# Designing a helical minibinder against Ten1

The target is Ten1 from a fungus of the family Schizophyllaceae, a subunit of the telomere-associated CST complex.

Target sequence: MPQQERATTTTISSISEAHLGRKLRVAGRLLSYDLPTCLGRVCSKEAAVLVDLSLCAGPWIRDALQGCVMVTGYLEALEKGATVPTVAGRFAAPHPDPRIVLRALLARATPDLDIGLWDKAVGAAHETSEEQFPS

The binder is a 64-residue protein that presents two helices to it.

Starting design: MLDEEIREEIREAERYAEKLIRILKRIFRRLNDGDSPPSKLVAIMYRAAVNLVEDLYEILELNQ

Here is the predicted structure of the unmutated complex.
Amino acid sequence: MPQQERATTTTISSISEAHLGRKLRVAGRLLSYDLPTCLGRVCSKEAAVLVDLSLCAGPWIRDALQGCVMVTGYLEALEKGATVPTVAGRFAAPHPDPRIVLRALLARATPDLDIGLWDKAVGAAHETSEEQFPS
Amino acid sequence: MLDEEIREEIREAERYAEKLIRILKRIFRRLNDGDSPPSKLVAIMYRAAVNLVEDLYEILELNQ
Repeated sequence: MPQQERATTTTISSISEAHLGRKLRVAGRLLSYDLPTCLGRVCSKEAAVLVDLSLCAGPWIRDALQGCVMVTGYLEALEKGATVPTVAGRFAAPHPDPRIVLRALLARATPDLDIGLWDKAVGAAHETSEEQFPS
Repeated sequence: MLDEEIREEIREAERYAEKLIRILKRIFRRLNDGDSPPSKLVAIMYRAAVNLVEDLYEILELNQ
């Protein structure tokens, strides 16, 4: 194996505390980004996850807002007292679990990705048990 | 650290995989039945191709 651990491809809706410490790859729309904390909210349908983009920050993030992004990183527990980024209004839906954060090692805009097809293919692999090829 | 020749070959592989992704998406849309066995296979191949591109990109970005 290369030095890098292979990421598990996961739908945003299936992320839970069971994934803590694992390297995940997720795709979704970047709905908001909080500059002071470097926390973004990435969503698919009715689910969202907090993403720490501090290692990947750059001007590309402004252009990626409301667009599709792909994030690879480790799911970590968020320190107690951490503040969930505020969006227009008081915590616009969807609301991410504030106790966990995906610490991005790699993130980029993927405007050509079909999130629906991606979620369908990823979700199918979870439900039918893993085959060797899909991971 | 990867040498530049290897990095360029990785970029070339990424470009071919991106083209494959676009073709697989087009095929899936034309099959017009997301639950048929051919549609399921194309979706699985789409996922695999997207992950290939992301793995290649990760190699380039994390081994500069």

The site on Ten1 spans a helix bearing Leu117, Trp118 and Ala121, and strands bearing Lys23, Arg25, Met70, Leu106 and Arg108. Loop residues such as Arg6, Leu113 and Asp114 border it. The starting design covers this surface mainly with its second helix.

All structures and outcomes here come from computation, not from experiment. Each variant is built on the running best and compared with it, and every mutation is in the binder.

## Glu18 to Asp and Ala43 to Leu

Computed binding goes up with this pair, which becomes the running best. Position 18, in the first helix, has no lasting contact with Ten1 as either residue. In the second helix, Ala43 reaches only the target's Ala121, whereas leucine also meets Leu117 and Lys120. Fuller nonpolar packing against the target helix is the likely benefit, although the two mutations are not tested separately.

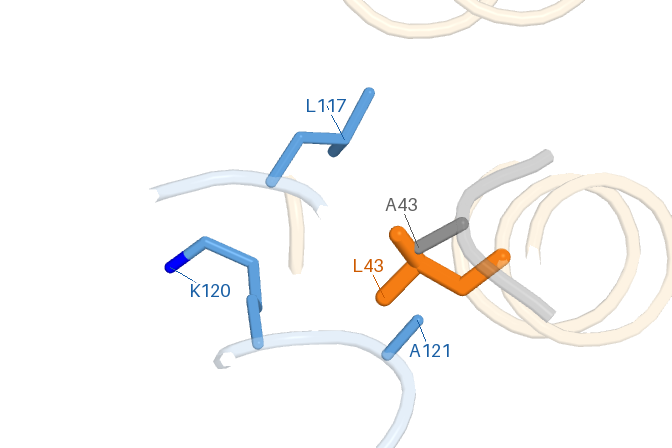
Ala43 to Leu beside the target's Leu117, Lys120 and Ala121, with the old side chain in gray, the new one in orange and target residues in blue. In every panel, a dashed line is a polar contact in that particular model; a bond that most other predictions lack is treated as absent in the text.

## Tyr46 to Lys

This second-helix mutation sends computed binding sharply down, and it is discarded. The tyrosine lies against Ten1's Leu117 and Trp118. With lysine, no reliable binding arrangement is predicted, so its contacts cannot be described. Replacing a broad ring with a flexible, charged chain probably suits this hydrophobic patch poorly.

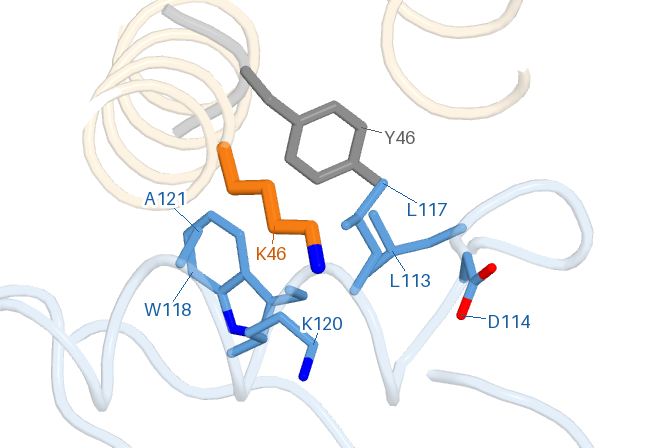
Tyr46 to Lys, laid onto the earlier design's pose, near the target's Leu113, Leu117 and Trp118.

## Val50 to Ile and Glu54 to Met

Computed binding goes down, so neither mutation is kept. Isoleucine retains the valine's contacts with target Leu113 and Trp118 and adds Met70. Methionine at 54 still lies against Ten1's Arg25 and Met70, but it cannot form the glutamate's salt bridge to Arg108. That loss is a plausible cause, though this pair alone cannot establish it.

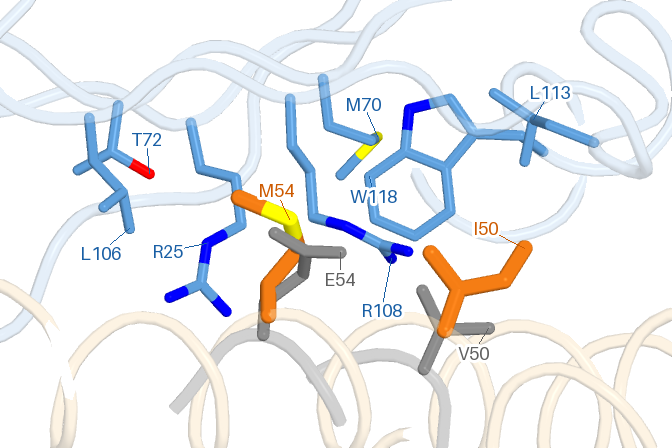
Val50 to Ile and Glu54 to Met, with target residues including Arg25, Met70, Arg108 and Trp118.

## Glu14 to Met

Here computed binding goes up, and Met14 joins the running best. The first-helix glutamate, which pairs with Ten1's Arg108 in the starting design, by now only grazes it. Methionine makes no persistent contact with the target, so the contacts do not explain the gain.

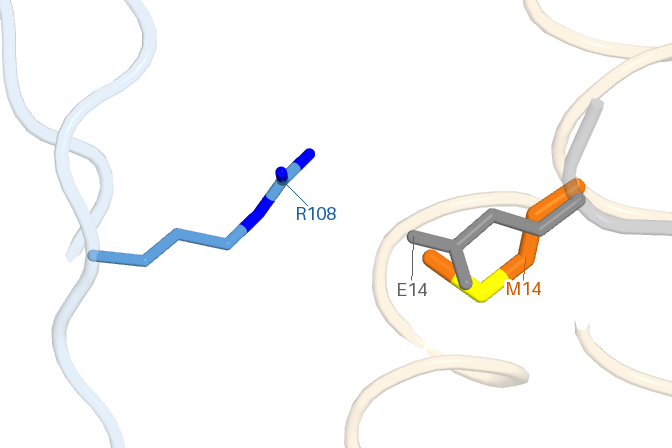
Glu14 to Met, shown with the target's Arg108.

## Arg47 to Ala

Trimming this second-helix side chain raises computed binding, and the alanine is carried forward. Arginine stretches over the target's Trp118, Ala121, Val122 and Ala125 and hydrogen-bonds to the backbone of Ala121. Alanine touches only Ala121, while the binder's Ile44 now reaches target Ala124. Removing a bulky, charged group may let the helices settle together more comfortably. A residue with many contacts is not necessarily a helpful one.

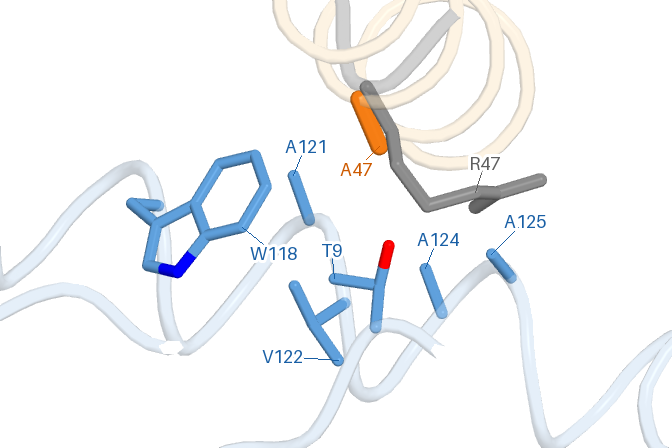
Arg47 to Ala opposite the target's Trp118, Ala121, Val122 and Ala125.

## Val50 to Ser

With serine here, computed binding goes down, and the valine stays. Valine nestles against Ten1's Leu113 and Trp118, whereas the smaller, polar serine only brushes the tryptophan. The likely cost is poorer filling of a nonpolar spot, which a salt bridge gained between binder Arg29 and target Asp114 does not offset.

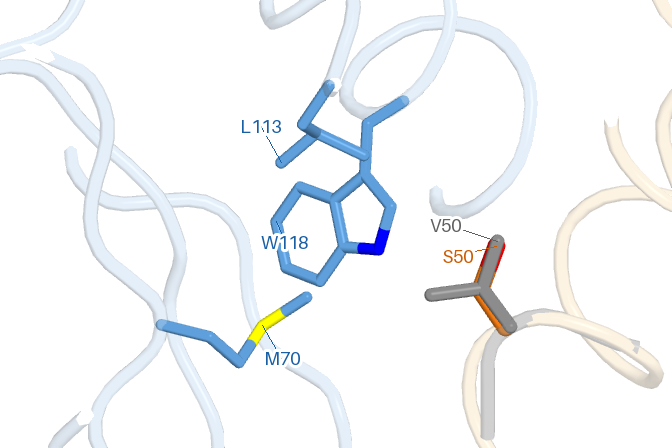
Val50 to Ser near the target's Met70, Leu113 and Trp118.

## Glu54 to Met

Made alone, this mutation lowers computed binding and is set aside. Methionine again lies against target Arg25, Met70 and Arg108 without supplying a negative charge. The binder's Asp18 picks up a salt bridge to Arg108, but its Lys25 loses one to Asp114. The result suggests that an acid at 54, between two target arginines, is worth more than nonpolar packing alone.

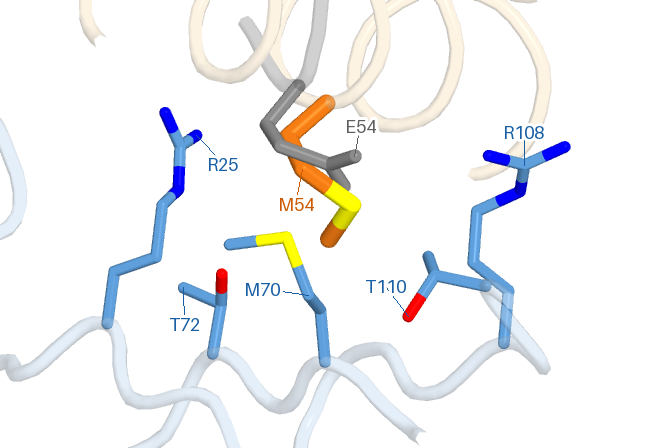
Glu54 to Met among the target's Arg25, Met70 and Arg108.

## Lys19 to Ala and Val50 to Ile

Computed binding holds about level, and the running best is unchanged. First-helix position 19 has no regular contact with Ten1 before or after. Isoleucine at 50 keeps the valine's contact with target Trp118 but not with Leu113. It appears to be tolerated without adding anything, which further points to Glu54 to Met as the costly half of the earlier pair.

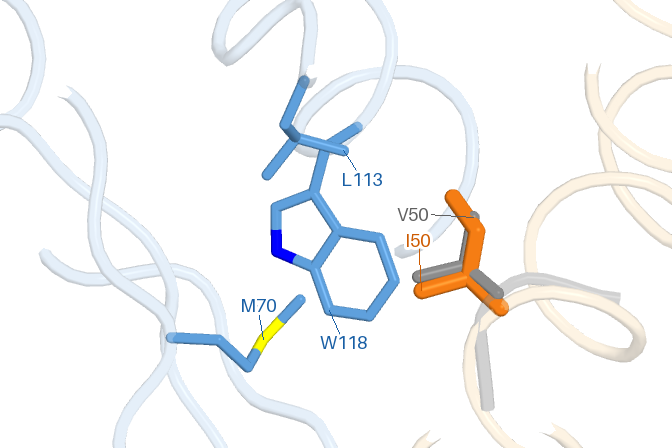
Val50 to Ile beside the target's Met70, Leu113 and Trp118.

## Tyr46 to Ser, Glu54 to His, Tyr57 to Arg and Glu58 to Asp

These four second-helix mutations bring computed binding far down, and all are dropped. Ser46 loses the tyrosine's contact with target Leu117. His54 offers Ten1's Arg108 a hydrogen bond in place of a salt bridge, and Arg57 puts a positive charge beside that same arginine. The shorter Asp58 pairs with target Arg25 and Arg108, giving up Lys23. Both nonpolar packing and charge matching seem to suffer, but the blame cannot be apportioned.

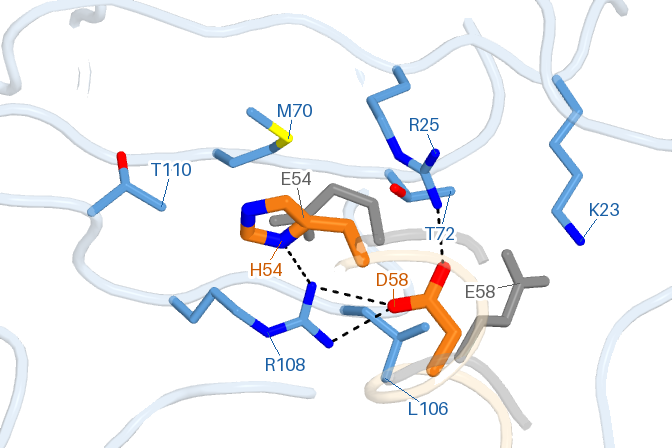
Glu58 to Asp and Glu54 to His, with target residues including Lys23, Arg25 and Arg108.

## Leu62 to Phe

Computed binding is essentially unchanged, so leucine remains for now. Near the end of the second helix, Leu62 just skims the target's Gln4 and Leu106. Phenylalanine rests on Leu105 and Leu106, a reasonable nonpolar match, yet this added contact at the edge of the site brings no clear benefit.

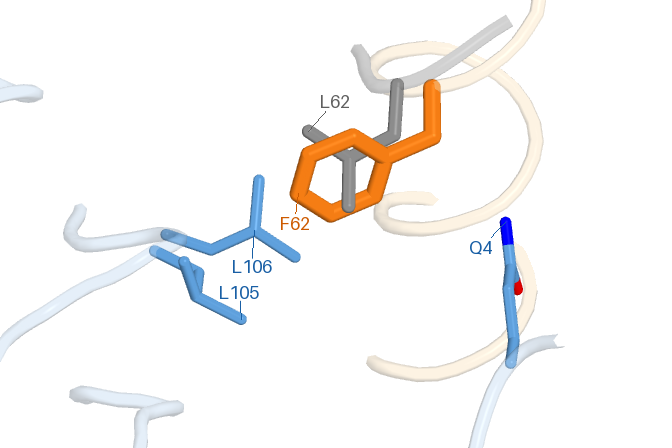
Leu62 to Phe near the target's Gln4, Leu105 and Leu106.

## Met14 to Ile and Leu62 to Phe

The pair leaves computed binding about where it was and is not adopted. Neither residue at 14 holds a contact with Ten1. Phe62 reaches target Leu105, while the binder's Tyr57 loses touch with Leu106 and its Lys25 with Asp114. Both mutated positions seem to tolerate an exchange of hydrophobic side chains.

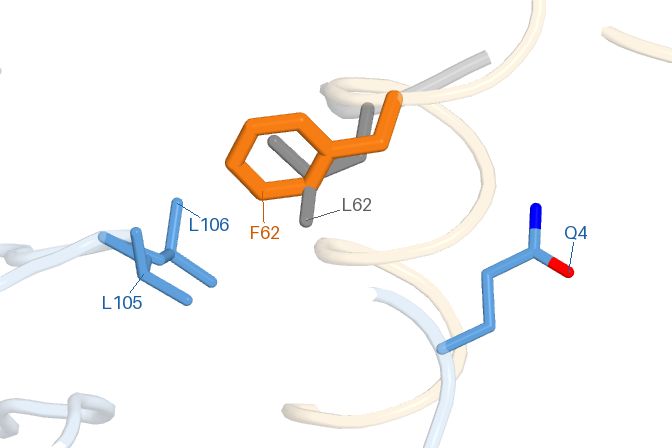
Leu62 to Phe, made alongside Met14 to Ile, with the target's Gln4, Leu105 and Leu106.

## Met1 to Phe, Ile44 to Met, Ala47 to Leu and Glu54 to Phe

Computed binding goes down steeply, and the running best stands. Position 1 stays clear of Ten1. Met44 extends from target Ala124 to Ala125, and Leu47, like alanine, touches only Ala121. Phe54 spreads onto the target's Val71 and Leu106 but forfeits the salt bridge to Arg108. Losing that acid fits the earlier results, although renewed bulk at 47 may also contribute.

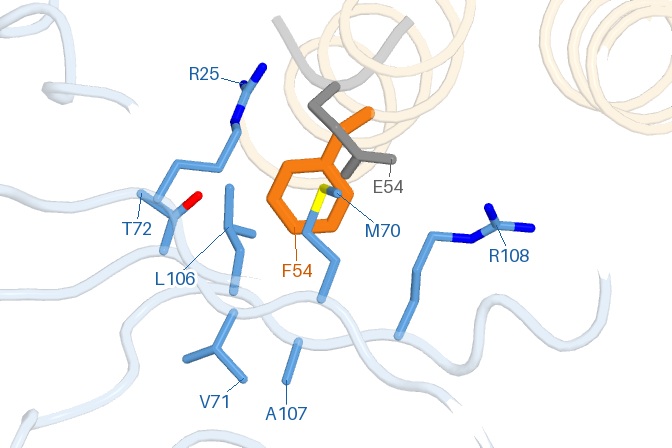
Glu54 to Phe among the target's Arg25, Met70, Val71, Leu106 and Arg108.

## Ile44 to Ser, Val53 to Ile, Asp55 to Trp and Glu61 to Met

A large fall in computed binding rules out this second-helix set. Asp55 forms salt bridges with Ten1's Arg6 and Arg25, whereas tryptophan finds no stable contact. Ser44 also lets go of target Ala124. Position 53 still only grazes the target's Arg108, and 61 still meets Leu106. The lost charge pairing is a leading suspect, but it is not isolated here.

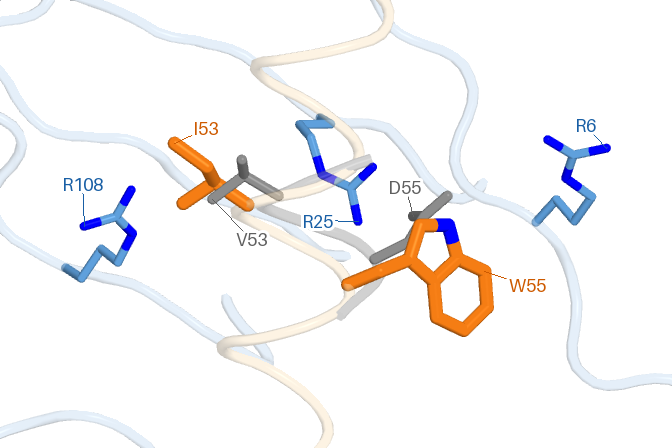
Asp55 to Trp and Val53 to Ile, with the target's Arg6, Arg25 and Arg108.

## Ile23 to Thr, Phe28 to Tyr, Ile44 to Val and Leu62 to Phe

Computed binding goes up, and all four mutations enter the running best. In the first helix, position 23 remains off the interface and Tyr28 keeps the phenylalanine's contact with target Leu117. Val44 likewise keeps the contact with Ten1's Ala124. Phe62 now lies against the target's Gln3, Leu105 and Leu106, and binder Tyr46 gains Ala121. Since Phe62 alone makes no clear difference, the gain may reflect small adjustments in combination, with no single mutation earning the credit.

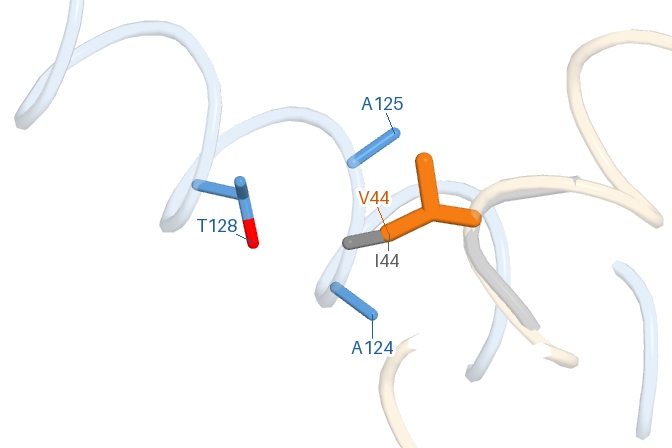
Ile44 to Val facing the target's Ala124, Ala125 and Thr128.

## Leu43 to Val, Val44 to Tyr, Tyr46 to Met and Val50 to Phe

This set drives computed binding a long way down and is rejected. Leu43 spans the target's Leu117, Lys120, Ala121 and Ala124, but valine reaches only Ala121. Met46 hardly meets Ten1's Leu117, which the tyrosine covers along with Leu113 and Ala121. The larger Tyr44 and Phe50 find no new partners. All the replacements are largely hydrophobic, so shape and reach probably matter as well as nonpolar character.

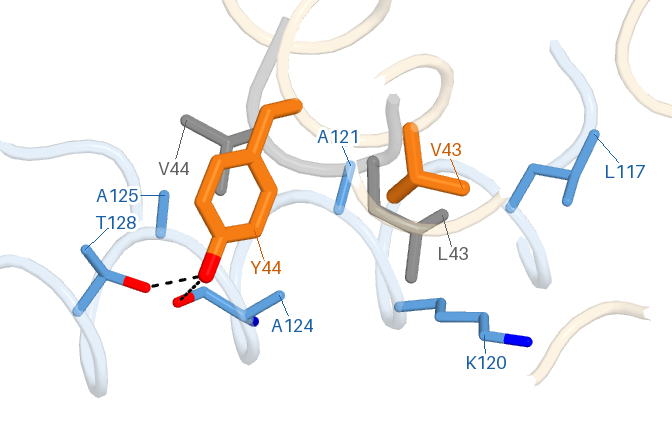
Leu43 to Val and Val44 to Tyr along the target's Leu117, Lys120, Ala121 and Ala124.

## Tyr46 to Met

On its own, methionine at 46 reduces computed binding, so the tyrosine is retained. Methionine keeps target Leu117 but loses Leu113 and Ala121, and the binder's Lys25 parts from Ten1's Asp114. The drop is smaller than with lysine, as one might expect if this patch prefers a nonpolar side chain and is best covered by a broad ring.

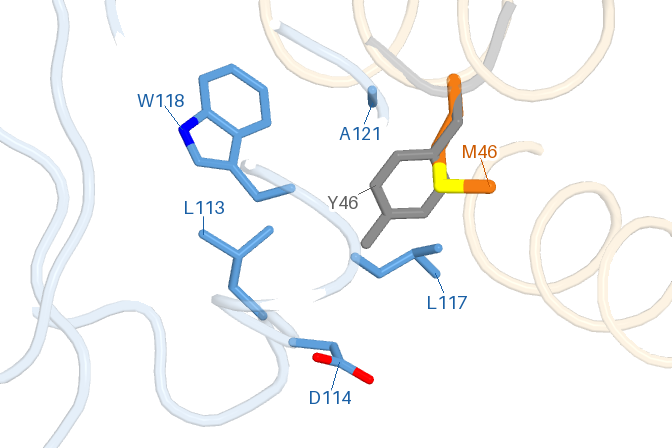
Tyr46 to Met with the target's Leu113, Leu117, Trp118 and Ala121.

## Tyr57 to Arg

Computed binding goes down with arginine, which is not kept. Both side chains lie against the target's Leu106 and Arg108. Tyrosine offers them a neutral aromatic face, whereas arginine brings its own positive charge close to Arg108. Repulsion is the likely penalty, and it may also have contributed to the earlier four-mutation variant containing Arg57.

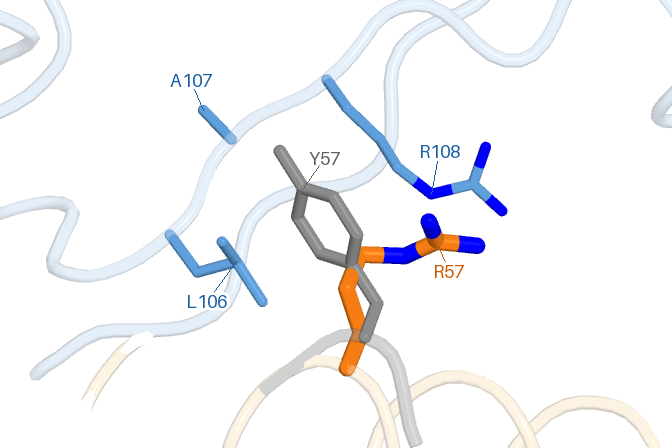
Tyr57 to Arg beside the target's Leu106, Ala107 and Arg108.

## Ala47 to Val, Asn51 to Thr, Val53 to Thr and Glu61 to Tyr

Together these lower computed binding, and none is carried forward. Val47 adds contacts with target Trp118 and Val122, but binder Val44 loses Ala124. Thr51 lacks the asparagine's hydrogen bond to Ten1's Arg25. Positions 53 and 61 keep much the same contacts. Crowding at 47 or the missing hydrogen bond could be responsible, and this variant cannot separate them.

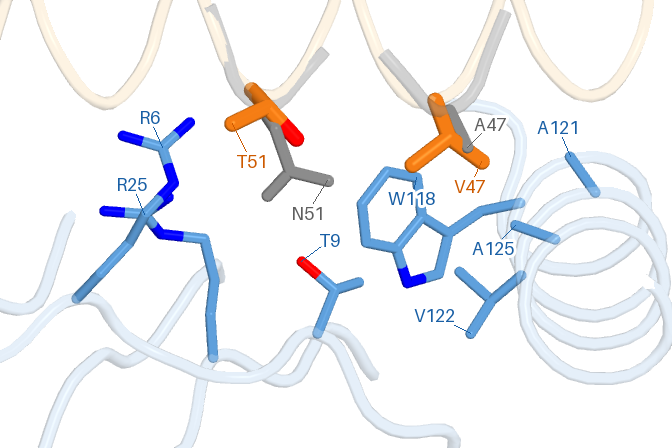
Ala47 to Val and Asn51 to Thr, with target residues including Thr9, Arg25, Trp118 and Val122.

## The overall best design

The best design carries Glu14 to Met, Glu18 to Asp, Ile23 to Thr, Phe28 to Tyr, Ala43 to Leu, Ile44 to Val, Arg47 to Ala and Leu62 to Phe. Its computed binding is far above that of the starting design, and its interface is predicted with confidence.

Final design: MLDEEIREEIREAMRYADKLIRTLKRIYRRLNDGDSPPSKLVLVMYAAAVNLVEDLYEILEFNQ

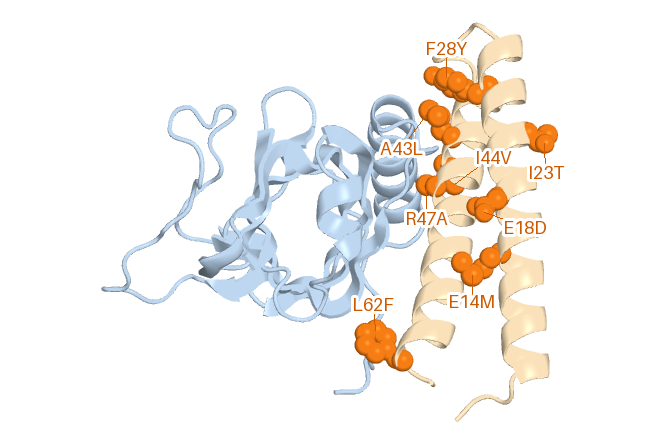
The whole final complex, with the target in pale blue, the binder in pale orange and the side chains that differ from the start as orange spheres.

## What Ten1 wants from a binder

Against the target helix and neighboring Leu113, the predictions favor well-fitted nonpolar side chains. The binder does best with an aromatic tyrosine at 46, valine or isoleucine at 50, and a small alanine at 47 opposite Ten1's Ala121. Leucine at 43 and valine at 44 extend this surface, though their support comes from combined mutations. From the first helix, Tyr28 meets target Leu117 and Lys25 pairs with Asp114.

Over the basic strands, the predictions favor acids. The clearest case is binder Glu54, paired with target Arg108. Asp55 and Glu58 pair with Ten1's Arg6, Lys23 and Arg25, and Asn51 hydrogen-bonds to Arg25, but these three are changed only in groups. Binder Tyr57 supplies a neutral ring over target Leu106 and Arg108, while position 62 accepts leucine or phenylalanine.

The predictions argue against lysine or methionine at binder position 46, serine at 50, arginine at 47 or 57, and trading the acid at 54 for a hydrophobic residue. Throughout the site, they reward matching shape and charge more consistently than simply adding contacts.